# Editing a minibinder against an NmrA-like domain-containing protein

Our target is an NmrA-like domain-containing protein from the Bacteroidota/Chlorobiota group.

Here is the target sequence: MKNMKVLVYGAAGSQQFPVINALKSKGAEVFATTHQPENIEILKTAGAEPVIANMNNRERLFEITKGIDAISLLVPFFLENPLDGLDYAKNAIDAAIENNVKLLVWNTSGFILPVKIGNPSLDIRIDIADYLKQSGLPHIIIQPSVYAENLLGPWTAPYVKNEQTVTYPTPEEMPVGWIATKDVITFVAEAIYSPQLAGQSFQVSGVENLTGSQLANKFSIALSKTVQYRQMPPKEFGKILDGLFGEGAGKGAETMYQEITDTKQYPIMHSANLSEVLEKLPIKMTSIEEWVSQNIQSFN

And here is our starting minibinder: MEKPVKEIKKWAIKKLVEALKNPKSPEDMREGLREFREEFDEKIKNLPLTPKEQFKARMLFHEAEIVMRVLLEDLEEKEKEEEE

The two are predicted to dock like this:
């Protein structure tokens, strides 16, 4: 266990780079993939052995997985064809099986829906989970809720700073279990060192399941001033995304949040059994009040 | 490619590398995090960034902060264990 060799996919990305340090702190020997040579120096400096590989190259994945004890998997999110993500995951899983990897931990980057809804980026999570189950590979699935870091975006942070108002496209009555990205990373690292939990899937969220007004109260306490919540109209949110990512980029989000608003059928964005998860994967959770304090310059 | 964002990325990577190579006391790390945030805010003010570039720069900065916070938590845990 102390000299565990861990392969980290997508290691230069926001959800995986910090996994390197978390695993190094537990004594792991970390191998970190990138397909961009410019990332080699930062991966080395983080204490990982950099490995040039693209997940679309099955034979390369078989090669780099030789001698690996455990895998931290993240499937690339912004693919030209979302269905390629399924092939990438299959390549990584097949390489792990061929090389007798002892455990694969998959960060799903969001809850796995109970049924497919016609959105390929979300729907492939179901297919990957099914493939893992059928494969016989020992694995743990970590399903994060909603990252608190979404509140740093231009749809929220400037309104807190300039108008003392938390804005987000969700209705005020919709509770959300905001989770710090740091806590998801810590869950992944803890899971890598918990092979006895193989076969289990964990929905992880923040400890607090907060309505908009409850979230604003956390901001009020952390900032020592009165902060209110206002739902950002879904159309306005979509326009902000268009400005950031190009015309049409916000349409999907606008439609989704407008449907949630119109129907009042709120998706569940919190882990109902988080206390049981924490018994199995003991980590120190970050409260939203603490998270806001850590990011106070973005809000004040 | 977005040259101002690349320069911010290079700066943030350099600061993260320095923090990882030279771990400090929890108090020193907390001060280092504050200084890192202040330097970032100054860089953002002094560059003519589009909204897209500013968003990318803020996400790059936040990624480095997450690593530093994990390190800070490790240092705080070690300090408590030594106090036993």

Every structure and outcome we discuss is predicted by a model rather than measured, so real binding may differ.

## Round 1: proline 51 to valine

We begin in the binder's third helix, replacing Pro51 with valine. The model cannot place the starting design reliably, so we cannot say what the proline touches.

Relative to the start, this variant is predicted to bind about the same. Its placement is still uncertain, and the start remains our incumbent, the best design so far.

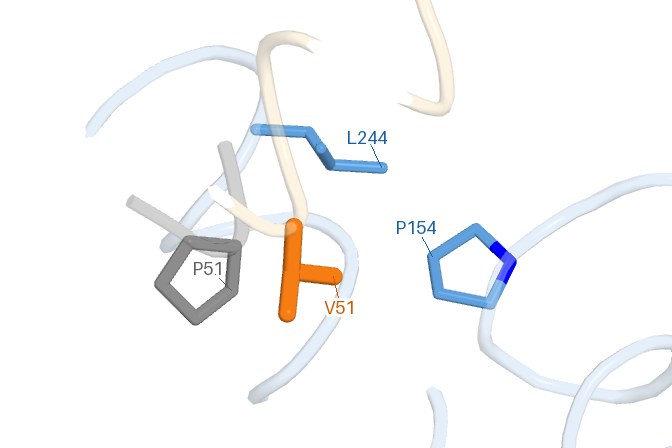
Proline 51 to valine, with the old side chain gray, the new one orange, and target residues Pro154 and Leu244 blue. Each close-up shows one of several predicted models, with close polar atoms joined by dashes; a bond that most other predictions lack is treated as absent in the text.

## Round 2: glutamate 65 to phenylalanine

Further along that helix, Glu65, whose partners are also unknown, becomes phenylalanine.

Judged against the incumbent, the predicted hold is neither firmer nor looser. An aromatic ring here does not settle the binder, so we leave it behind.

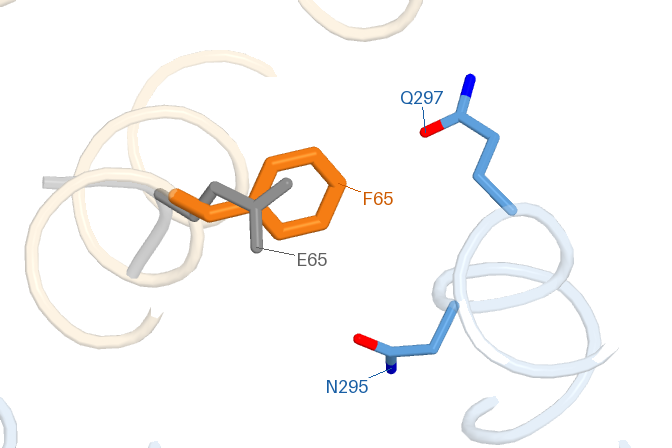
Glutamate 65 to phenylalanine near target Asn295 and Gln297, with the old binder overlaid on the new pose.

## Round 3: glutamate 63 to alanine, valine 70 to leucine

Still without reliable contacts, we shorten Glu63 and lengthen Val70, both in helix 3.

From what the model says, this pair likely enhances binding, and it becomes the incumbent. Now we have an interface: Ala63 rests against target Ser14 and Phe17, and Leu70 against target Lys182. Removing a charge beside an aromatic ring may help, as may leucine's reach, but we cannot separate the two.

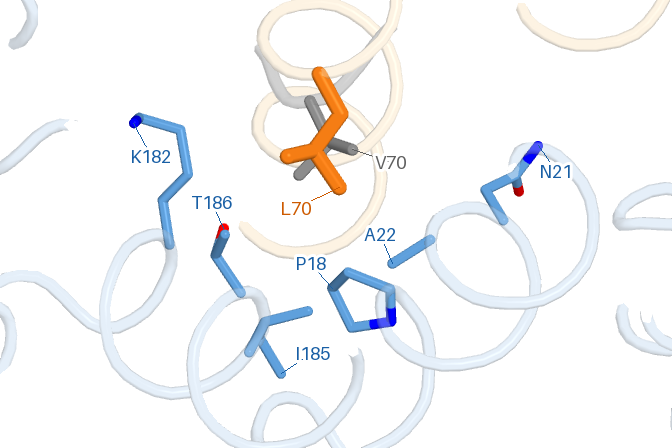
Valine 70 to leucine among target residues including Pro18, Ala22 and Lys182.

## Round 4: histidine 62 to asparagine, alanine 63 to serine

In helix 3, His62 lies against target Glu149 and Leu152, hydrogen bonding to the glutamate, while Ala63 meets target Ser14 and Phe17. Both become small polar residues.

Compared with the incumbent, the variant is predicted to bind better, so both edits stay. Asn62 only grazes the histidine's partners, and Ser63 keeps the alanine's. Elsewhere, binder Lys9 gains a hydrogen bond to the backbone of target Glu38. Perhaps the binder seats differently; the local contacts do not explain the gain.

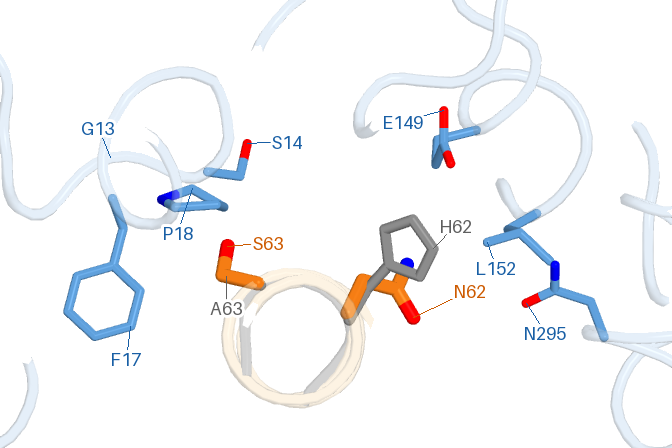
Histidine 62 to asparagine and alanine 63 to serine, near target Ser14, Phe17, Glu149 and Leu152.

## Round 5: lysine 9 to phenylalanine, isoleucine 66 to threonine

Lys9, in helix 1, hydrogen bonds to the target's Asn39 and Glu38 backbone. Ile66, in helix 3, sits against target Pro18, Thr181 and Lys182.

With both replaced, the modelled hold is looser than the incumbent's, and we keep neither edit. Phe9 trades those hydrogen bonds for contact with target Ile42. Thr66 loses target Thr181, and binder Leu20 loses its packing against target Thr45. Any of these losses could contribute.

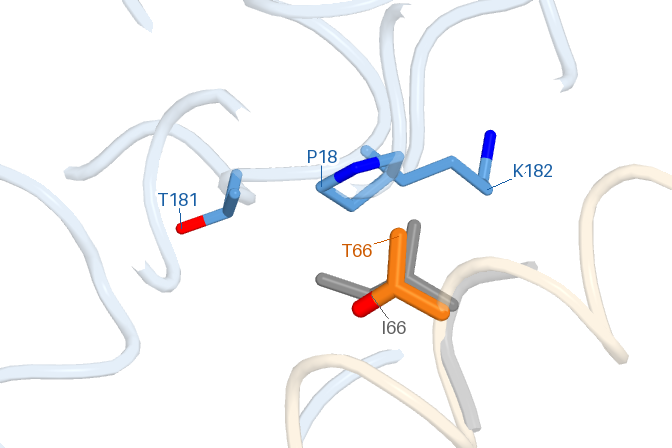
Isoleucine 66 to threonine beside target Pro18, Thr181 and Lys182.

## Round 6: arginine 37 to alanine, leucine 71 to methionine

Here we edit two marginal contacts. Arg37, in helix 2, brushes target Gln294 and Gln297, and Leu71, in helix 3, brushes target Asn21.

The model suggests these edits enhance binding, and we carry both forward. Ala37 settles against target Gln297, Met71 stays marginal, and binder Asp74 gains a hydrogen bond to target Ser25. Removing the long arginine may allow a closer approach, though methionine could share the credit.

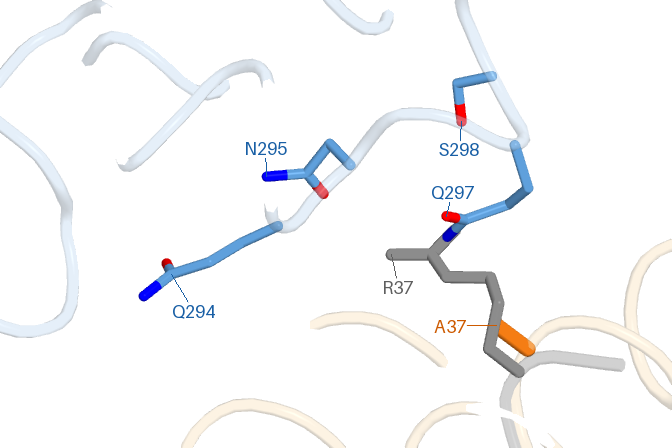
Arginine 37 to alanine facing target Gln294, Asn295, Gln297 and Ser298.

## Round 7: serine 63 to alanine

Now Ser63, against target Ser14 and Phe17, returns to alanine on its own.

Relative to the incumbent, this is expected to bind about the same, so serine stays. Alanine has the same partners, and the hydroxyl seems dispensable. That hints that Asn62 is the useful edit in round 4.

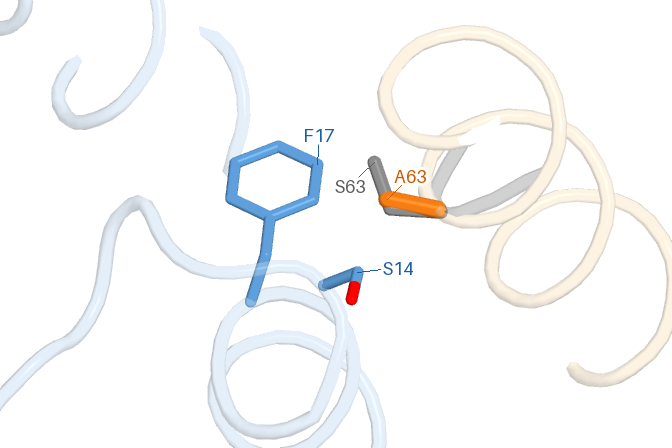
Serine 63 to alanine next to target Ser14 and Phe17.

## Round 8: lysine 9 to leucine, arginine 58 to glutamine, glutamate 65 to asparagine, isoleucine 66 to threonine

Lys9 and Ile66 have the partners we saw in round 5. In helix 3, Arg58 hydrogen bonds to target Ser298, and Glu65 skims target Gln294 and Asn295.

Set against the incumbent, the predicted hold is firmer, and all four edits stay. Leu9 meets target Ile42, Gln58 lies against target Leu152, Asn65 skims target Asn295, and Thr66 keeps target Pro18 and Lys182. Binder Val17 and Ser63 ease away from target Thr45 and Ser14, respectively.

Notice that Thr66 appears in both a loss and a gain. Leucine may fit the hydrophobic Ile42 better than phenylalanine does, but the edits at 58 and 65 could equally explain the difference.

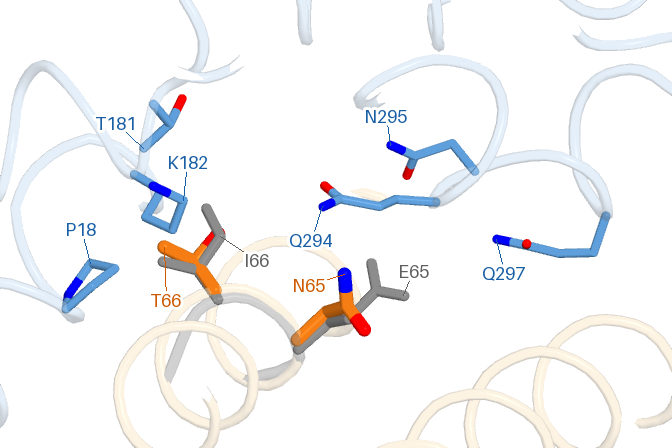
Isoleucine 66 to threonine and glutamate 65 to asparagine, near target Pro18, Lys182, Gln294 and Asn295.

## Round 9: phenylalanine 61 to tryptophan, glutamate 73 to valine

Both positions are in helix 3. Phe61 has no consistent target contact, while Glu73 lies along target Lys182 and forms a salt bridge with it.

According to the model, the pair likely diminishes binding greatly, so the incumbent stands. The binder can no longer be placed reliably. Valine cannot make that salt bridge, which is a plausible cause, but the larger tryptophan might also disturb the binder's own packing.

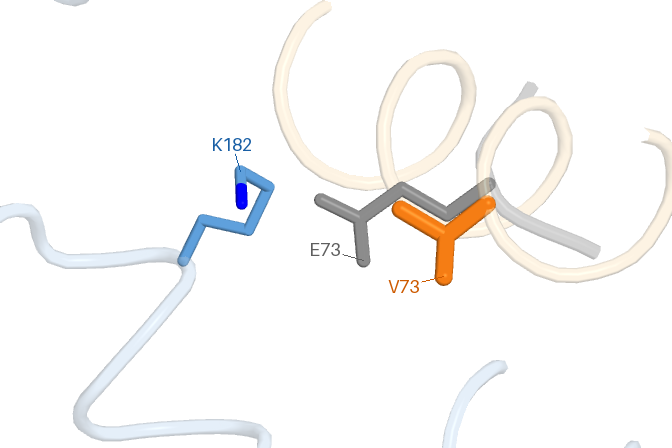
Glutamate 73 to valine opposite target Lys182.

## Round 10: alanine 64 to valine

Ala64, in helix 3, just reaches target Phe17. We make it valine.

Compared with the incumbent, this is predicted to bind better, and we keep it. Val64 lightly touches target Phe17 and Ile42, and binder Leu16 gains contact with target Ala46. This time we can credit a single edit, whose extra hydrophobic bulk presumably fills space beside a nonpolar patch.

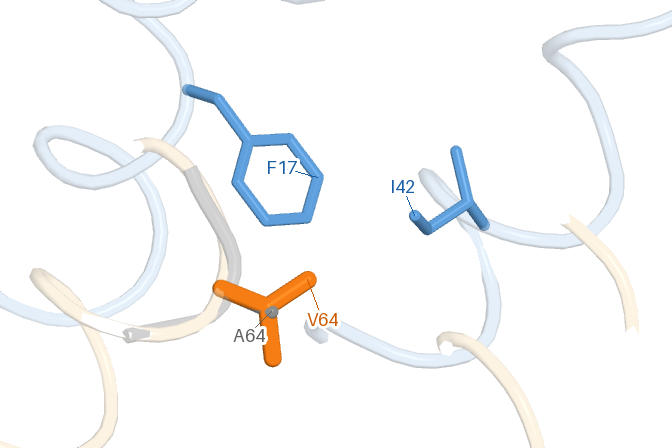
Alanine 64 to valine beside target Phe17 and Ile42.

## Round 11: valine 17 to aspartate, methionine 59 to glutamate

Val17, in helix 1, grazes target Thr45, and Met59, in helix 3, grazes target Ser14. Both become acidic.

The computed hold is looser than the incumbent's, so we drop the pair. Yet Asp17 presses against target Thr45, Glu59 hydrogen bonds to target Ser14, and binder Leu20 and Ser63 gain contacts. Binder Leu70, however, loses its packing against target Pro18. Stripping water from the new charges may cost more than the added contacts repay.

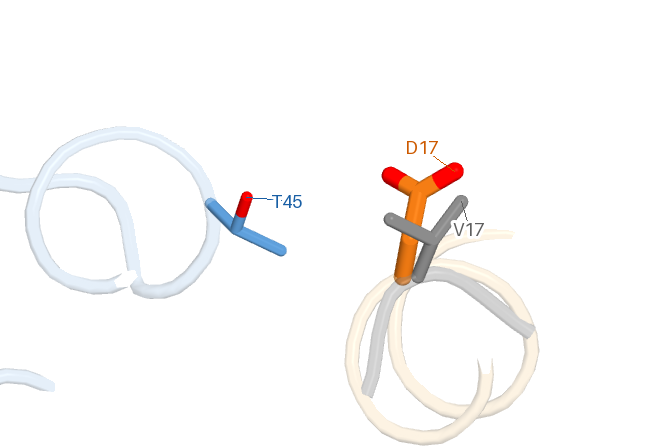
Valine 17 to aspartate next to target Thr45.

## Round 12: methionine 59 to glutamate, arginine 69 to histidine

We repeat the edit at Met59, beside target Ser14, and also change Arg69. This helix 3 arginine lies against target Gln294 and hydrogen bonds to its backbone.

From what the model says, binding likely falls sharply, and neither edit stays. Glu59 again bonds to target Ser14, whose backbone now bonds to binder Ser63. His69 touches target Lys182 and Gln294 but lacks arginine's hydrogen bond, perhaps because it is too short. That loss may add to a cost from Glu59.

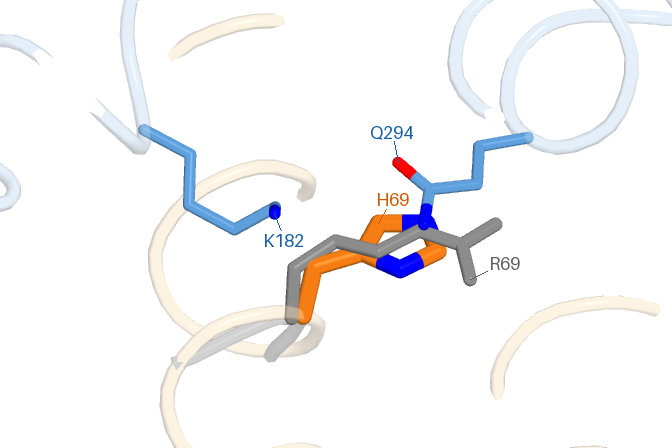
Arginine 69 to histidine with target Lys182 and Gln294.

## Round 13: glutamate 38 to glutamine, proline 51 to tyrosine, lysine 52 to aspartate, valine 67 to arginine

The binder's own Glu38, in helix 2, brushes target Gln297. In helix 3, Pro51 and Lys52 skim target Leu244, and Val67 nestles against target Phe17, Pro18 and Asn21.

Relative to the incumbent, this variant is expected to bind far worse, and we discard it. It has no dependable placement. Arg67 is my main suspect, since it puts a long, charged side chain into a snug, largely nonpolar site, but no edit is isolated.

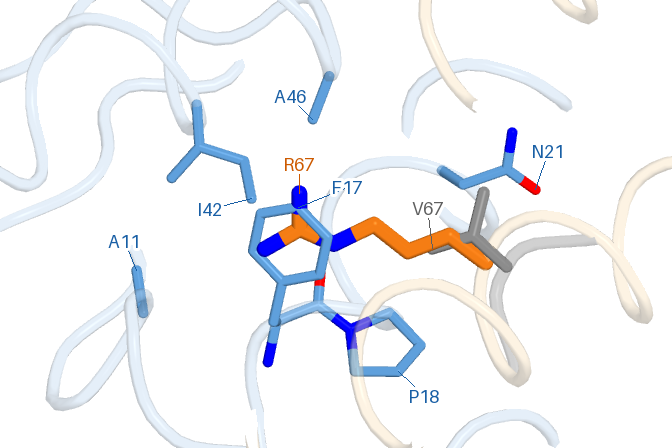
Valine 67 to arginine, overlaid on the earlier design's pose, near target Phe17, Pro18 and Asn21.

## Round 14: glutamate 38 to glutamine, arginine 69 to lysine, leucine 70 to valine, methionine 71 to glutamate

Binder Glu38 and Arg69 still meet target Gln297 and Gln294, respectively. Leu70 rests on target Pro18 and Lys182, and Met71 grazes target Asn21.

Judged against the incumbent, the predicted hold is looser, so we keep none of these edits. Gln38 lies closer against target Gln297, while Lys69 and Glu71 hydrogen bond to target Gln294 and Asn21. Binder Thr66 gains target Thr181. But Val70 meets target Ala22 instead of leucine's partners, and binder Leu9 loses target Ile42. The lost packing may outweigh the polar gains.

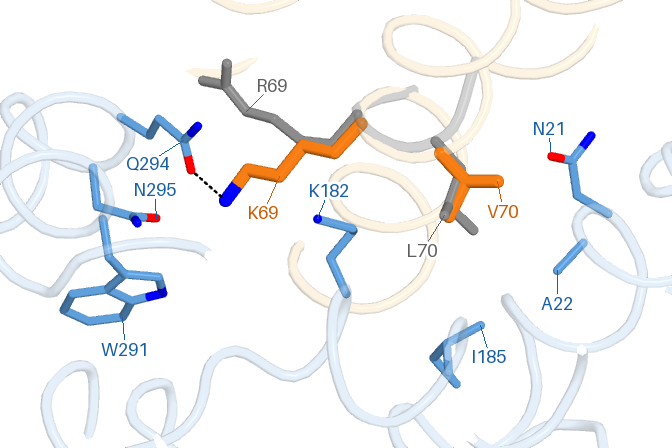
Leucine 70 to valine and arginine 69 to lysine, near target Ala22, Lys182 and Gln294.

## What this target wants

Our best design comes from round 10, with a confidently modelled interface and far better predicted binding than the start.

Here is its sequence: MEKPVKEILKWAIKKLVEALKNPKSPEDMREGLREFAEEFDEKIKNLPLTPKEQFKAQMLFNSVNTVMRLMLEDLEEKEKEEEE

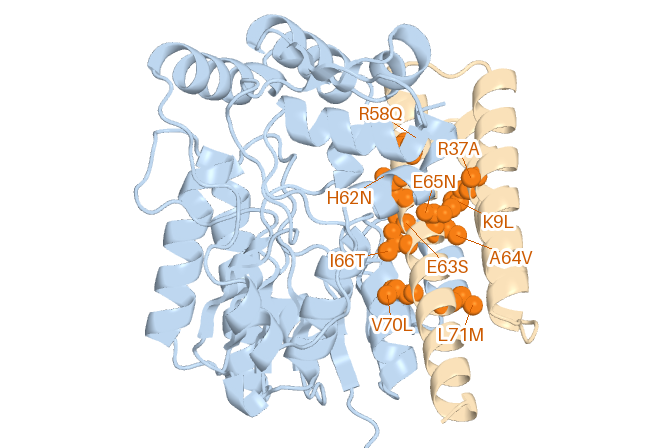
The final complex, with the target pale blue, the binder pale orange, and side chains that differ from the start as orange spheres.

The predictions favor hydrophobic side chains at binder positions 64, 67 and 70, around target Phe17 and Pro18, with a small alanine or serine at 63. From helix 1, Leu9, Ile13, Leu16 and Leu20 cover target Ile42, Thr45 and Ala46. Binder Phe55, never edited, supplies an aromatic ring against target Pro154, Trp155, Leu244 and Phe245.

Around that packing, the favored design pairs binder Glu73 and Asp41 with target Lys182 and Lys161. Binder Arg69 hydrogen bonds to the target's Gln294 backbone, and binder Asp74 to target Ser25. Smaller replacements, Ala37, Gln58, Asn62 and Thr66, also suit the model, though each arrives with other edits.

The predictions argue against new charges at binder positions 17, 59 and 67, and against shortening Arg69, Leu70 or Glu73, although these warnings all come from combined edits. Above all, they favor preserving the nonpolar fit over adding hydrogen bonds at its expense.